User: The target is a bacterial phosphotransferase system HPr-related protein: MNAEERSAGESTSKPSLVVSEVLVQNKLGIHARPAAMFVKIANRYESDIRVEKDGEEVNGKSIMGVMLLAASKGSKLKITAVGRDAKEAVEALVKLVNTKFGEDS

The starting binder is a nanobody: QVQLQESGGGLVQAGGSLRLSCAASGSTSTILVTAWYRQAPGKEREFVAAIWSEGNAYYRDSVKGRFTISRDNAKNTVYLQMNSLKPEDTAVYYCAAPVDIPGDFYFYWGQGTQVTVSS

Predicted complex (target, then binder):
Amino acid sequence: MNAEERSAGESTSKPSLVVSEVLVQNKLGIHARPAAMFVKIANRYESDIRVEKDGEEVNGKSIMGVMLLAASKGSKLKITAVGRDAKEAVEALVKLVNTKFGEDS
Amino acid sequence: QVQLQESGGGLVQAGGSLRLSCAASGSTSTILVTAWYRQAPGKEREFVAAIWSEGNAYYRDSVKGRFTISRDNAKNTVYLQMNSLKPEDTAVYYCAAPVDIPGDFYFYWGQGTQVTVSS
């Protein structure tokens, strides 16, 4: 099978709409430190990123927005992204939540 | 659950216009974003455009300036106005909305509507 090689620096991402649902598993939930980590990662991507909990949607690139979710352990979050790097963005954010923001239990 | 139905496809000459509709029914209040995708024979399904519930839109580069996505909240319908059509726009067009189920990239998809652009 014949695949074209691309020069270095060429984008491999395609624009898309990506969604994933994750469970907050760290003991203290999303307080200031997890919120800052989430936003720092989200801001690495150009895609529009939204986070929803219990029907409330916030801007995933806003620390104020993410903190307003008040997400405790056991909260279900829906992360939705639209843009050319949306898949990479959601994967990175899902990994952050699934690894408990680097916090114990 | 949500059901999506596309309409408005057809045969048109290059340079022409078509307007696609994506009518949603069921639990439509849970739809935060609706997207159009397209798939040409033998090719992967590719993103075309998306519109958030408040009206913000995003387009793939190759359709910017030619296609406009819009919504009519009273009718639970999302539109794709396609102007200046080119033969490379020929594809089956699908609308999609994300699913409120655990943990994956599930979309509710319509059945698709064929768009054929002749030169």

Where do they meet?

Reply: Every structure and outcome here is computed, and nothing is measured. Numbering runs sequentially along each chain, without an antibody scheme.

The nanobody covers a set of target strands. Its Val33, Ala35, Pro98 and Phe107 surround target Leu17, while its Phe47, Ala50, Trp52 and Tyr58 gather around target Val82. Charged target residues, including Asp48, Arg50, Glu57 and Lys78, border this nonpolar patch.

User: What does Y58D do in the binder's CDR2?

Reply: Y58D is predicted to be deleterious. Tyr58 lies against target Pro15, Val82 and Gly83 and hydrogen-bonds to the backbone of Arg84. The aspartate variant cannot be placed reliably, perhaps because a short side chain cannot replace the ring's broad surface.

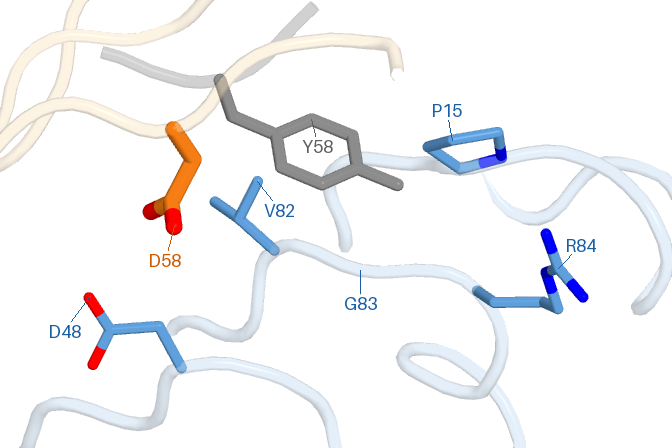
Y58D near target Pro15, Val82 and Arg84, with the old side chain gray, the new one orange and target residues blue. The close-ups each come from a single predicted structure, whose polar contacts are dashed; the text follows the consensus of the predictions, so the two can differ.

User: And the longer acid, Y58E?

Reply: Y58E also scores below the parent sequence. Its binding mode is uncertain too, so the extra methylene seems no substitute for aromatic packing. Tyr58 stays.

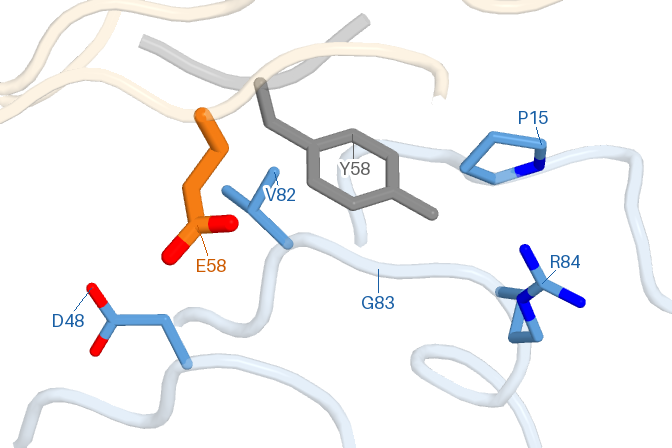
Y58E beside target Pro15, Val82 and Gly83.

User: How does F105S in CDR3 fare?

Reply: F105S scores far above the start and becomes the parent sequence. Phe105 touches target Val18, Val19 and Ser20, whereas serine touches only Val19. Contacts appear elsewhere, though: binder Leu32 meets target Glu57, the backbone of binder Val99 hydrogen-bonds to target Lys78, and binder Phe107 reaches target Val19. Removing the bulky ring may let the loops settle more closely against the strands.

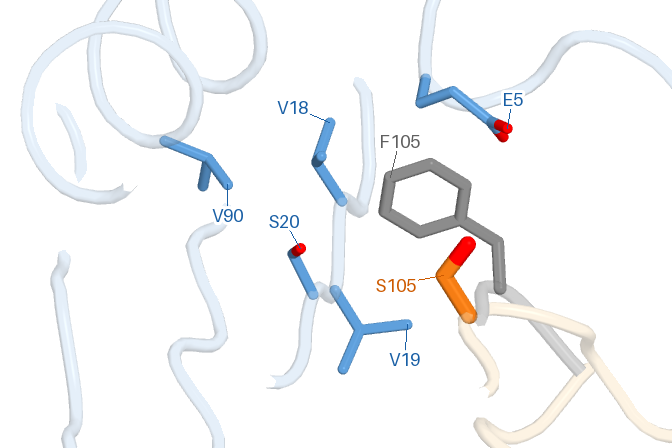
F105S with target Val18, Val19 and Ser20.

User: What about W52E in CDR2?

Reply: W52E is predicted to be strongly deleterious. Trp52 spreads across target Asp48, Arg50, Thr80 and Val82 and hydrogen-bonds to Asp48. With glutamate, no dependable complex emerges. It lacks both the indole's flat surface and its hydrogen-bond donor, which probably accounts for the drop.

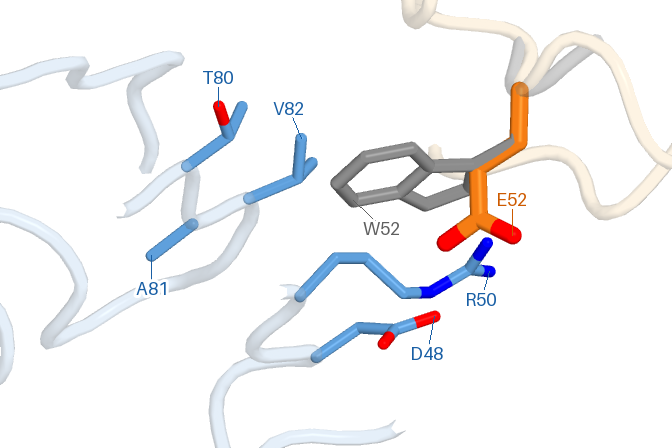
W52E laid onto the earlier design's pose, with target Asp48, Arg50 and Val82.

User: What if it stays aromatic, with W52Y?

Reply: W52Y falls far below the parent sequence. Tyrosine offers a ring and a donor, yet the variant's placement is uncertain. The size and shape of the indole may be what this surface needs.

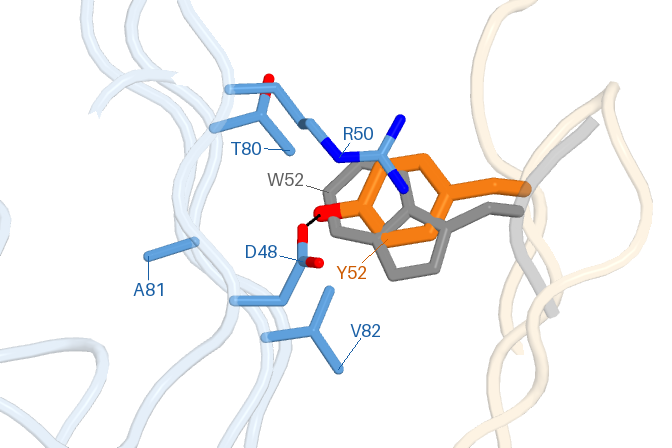
W52Y beside target Asp48, Thr80 and Val82.

User: And an aliphatic side chain, W52L?

Reply: W52L also scores far lower, so Trp52 is retained. The variant has no trustworthy docked arrangement, suggesting that hydrophobicity alone cannot replace a ring spanning target Asp48 to Val82.

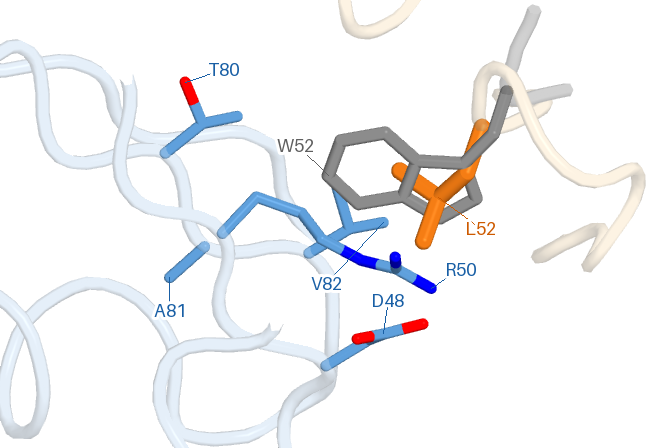
W52L near target Asp48, Arg50 and Val82.

User: What happens with V33I in CDR1?

Reply: V33I is predicted to be deleterious and is not kept. Isoleucine preserves valine's contact with target Leu17 and adds Val82. However, binder Ala50 loses target Val82, and binder Phe107 loses target Val19. The added carbon may crowd an already filled space and displace other contacts.

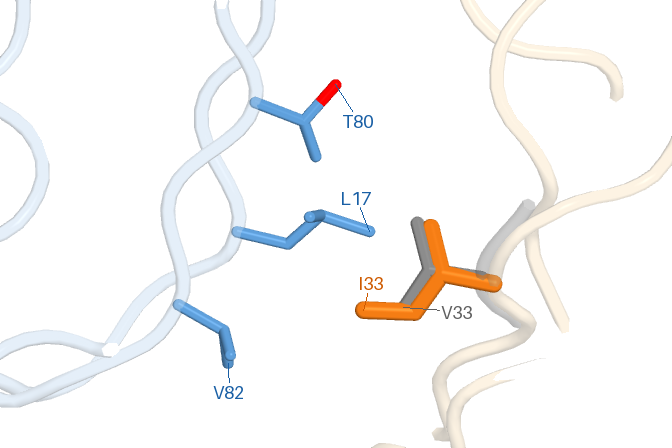
V33I with target Leu17, Thr80 and Val82.

User: And next door, L32N?

Reply: L32N is predicted to be beneficial and joins F105S in the parent sequence. Leucine merely rests against target Glu57, while asparagine hydrogen-bonds to it. An amide plausibly suits this charged border better, even though the backbone bond from binder Val99 to target Lys78 disappears.

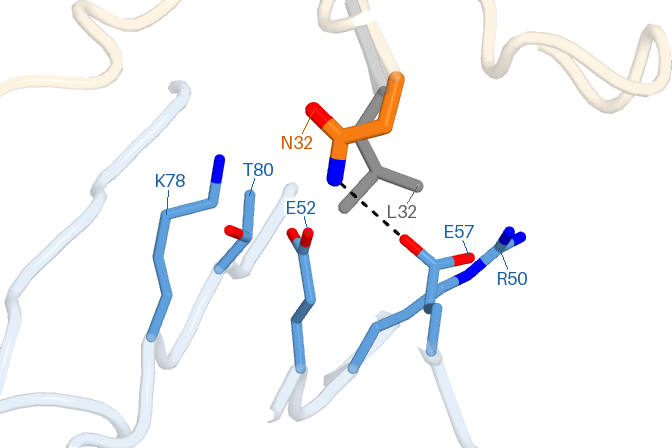
L32N near target Arg50, Glu57 and Lys78.

User: How does W52Y behave on this background?

Reply: W52Y again scores far below the parent sequence and is dropped. This time tyrosine is modelled with the same target partners as tryptophan, including the Asp48 hydrogen bond. Binder Asn32 gains a hydrogen bond to target Lys78 and binder Glu44 a salt bridge to target Lys14, while binder Pro98 loses target Leu17. These contacts do not explain so large a fall.

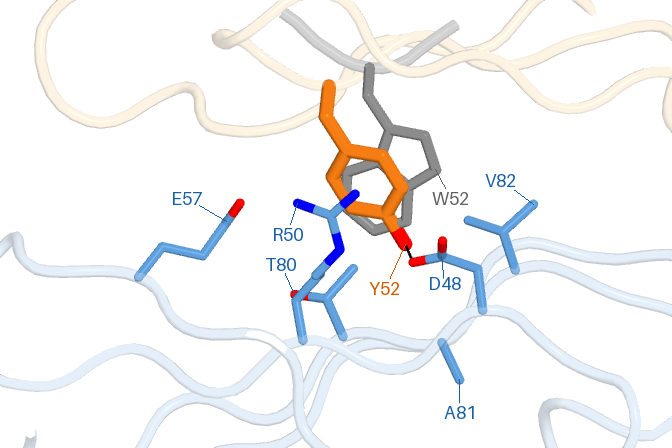
W52Y with target Asp48, Arg50, Glu57 and Val82.

User: What does Y106F do in CDR3?

Reply: Y106F is predicted to be neutral. Tyr106 only grazes target Val19, and phenylalanine makes no consistent target contact, so the hydroxyl appears to matter little. The parent sequence keeps tyrosine.

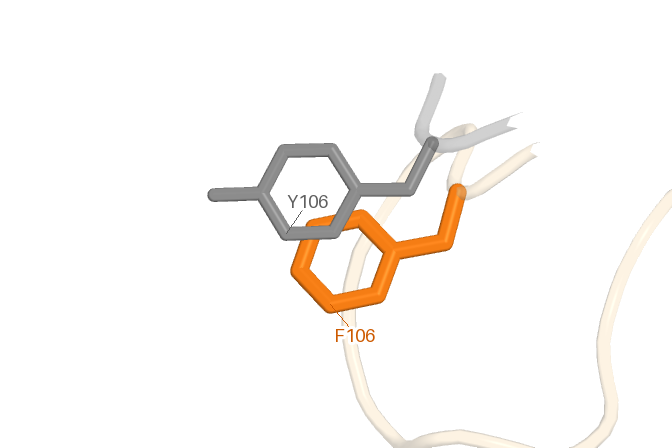
Y106F, with no target residue close enough to be drawn.

User: How about W52H?

Reply: For W52H the prediction is strongly deleterious. Histidine has a ring NH, as tryptophan does, but the variant finds no reliable position. Its smaller ring probably cannot cover the same target surface.

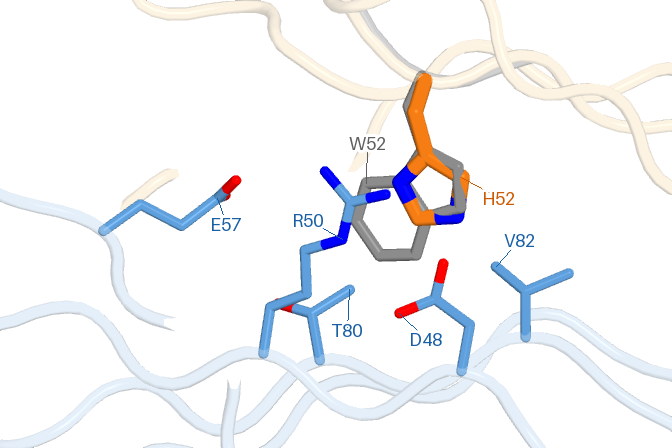
W52H overlaid on the earlier design's pose, with target Asp48, Arg50 and Thr80.

User: What comes of N56R in CDR2?

Reply: N56R scores about level with the parent sequence, so Asn56 remains. Asparagine just brushes target Arg50. Arginine forms a salt bridge with target Asp48 but also brings its positive charge near Arg50, and the two effects may cancel.

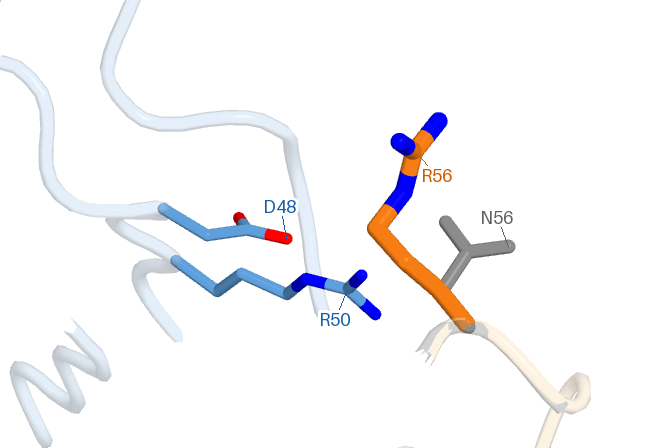
N56R beside target Asp48 and Arg50.

User: And Y58T?

Reply: Y58T is predicted to be strongly deleterious. In this parent sequence Tyr58 covers target Val82 and Gly83, and threonine keeps only Val82. Binder Asn56 gains a hydrogen bond to target Asp48, but binder Ala35 and Ala50 lose target Leu17 and Val82, respectively. Since an uncharged replacement suffers as well as the acids, the missing ring is the likely common cause. Tyrosine stays.

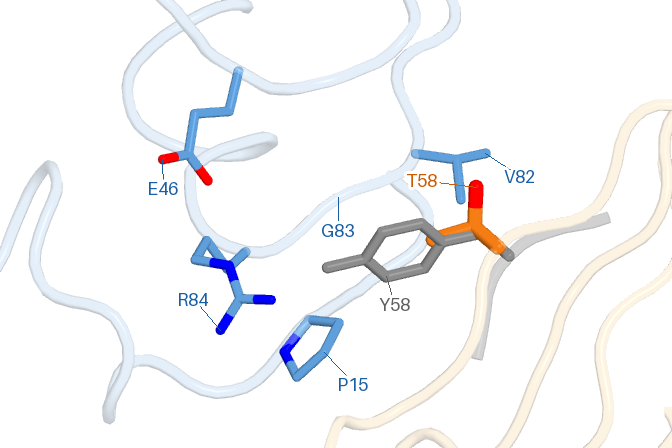
Y58T near target Pro15, Val82 and Gly83.

User: What is the effect of P98S in CDR3?

Reply: P98S lands far below the parent sequence and is set aside. Pro98 sits against target Leu17 and Val19, whereas the serine variant's binding geometry is unresolved. Proline may supply both nonpolar contact and a backbone restraint that shapes the loop.

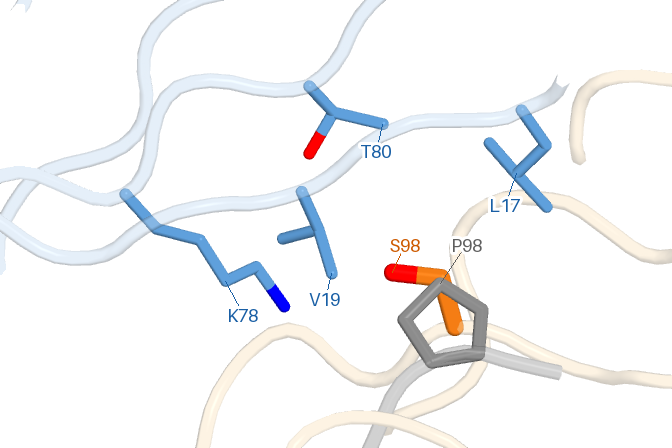
P98S laid onto the earlier design's pose, with target Leu17 and Val19.

User: What about W52Q?

Reply: W52Q is predicted to be strongly deleterious, leaving Trp52 in place. Glutamine could in principle donate a hydrogen bond to target Asp48, but no convincing complex results. As with the other replacements, losing the large indole seems decisive.

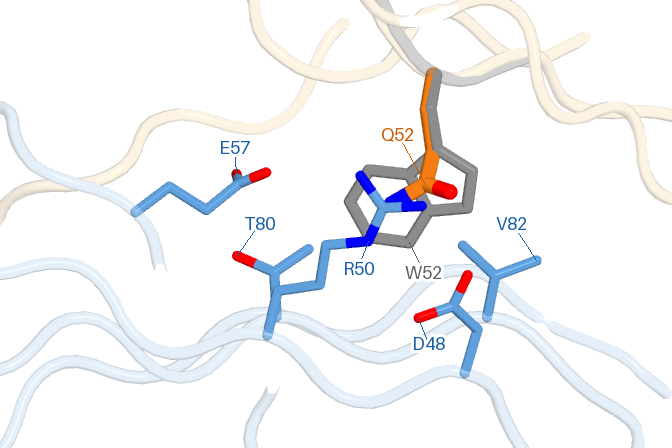
W52Q overlaid on the earlier design's pose, with target Asp48, Arg50 and Val82.

User: How does F107L in CDR3 do?

Reply: F107L scores above the parent sequence and is carried forward. Phe107 contacts target Leu17 and Val19, while leucine keeps only Leu17. The smaller side chain may fit more comfortably, although the contacts alone do not account for the gain.

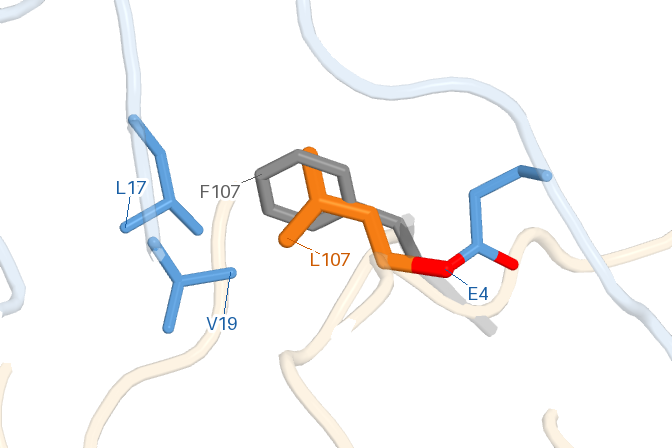
F107L with the old binder laid onto the new pose, near target Glu4, Leu17 and Val19.

User: Which variant is best overall?

Reply: The variant with the mutations L32N/F105S/F107L, which scores far above the start and has a confidently predicted interface: QVQLQESGGGLVQAGGSLRLSCAASGSTSTINVTAWYRQAPGKEREFVAAIWSEGNAYYRDSVKGRFTISRDNAKNTVYLQMNSLKPEDTAVYYCAAPVDIPGDSYLYWGQGTQVTVSS

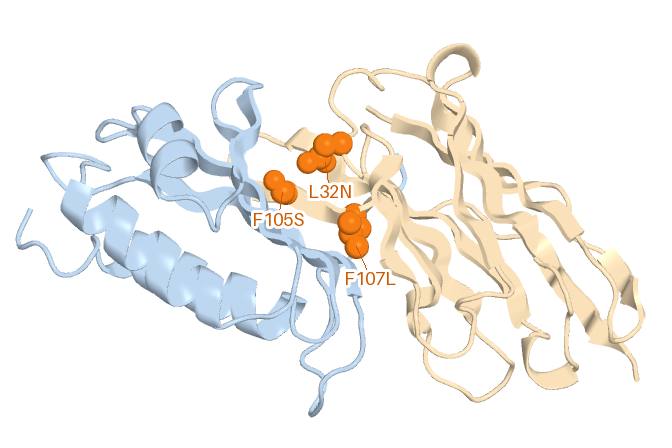
The whole final complex, with the target pale blue, the binder pale orange and the L32N/F105S/F107L side chains as orange spheres.

User: What does this target want from a binder?

Reply: The predictions favor a closely fitted nonpolar core. Around target Val82, that means binder Trp52 and Tyr58, supported by Phe47 and Ala50. Over target Leu17 and Val19, it means compact binder side chains: Val33, Ala35, Pro98 and Leu107, with a small serine at 105. Binder Tyr37 adds a hydrogen bond to the target's Leu17 backbone.

At the charged border, they favor polar partners, notably binder Asn32 for target Glu57. Binder Glu54 and Asp100 form modelled salt bridges with target Arg50 and Lys78, though no variant tests them. Binder positions 56 and 106 tolerate the mutations tried.

The predictions argue against replacing the binder's Trp52, even with another aromatic, removing the ring of Tyr58 or Pro98, or using the bulkier options at 33, 105 and 107.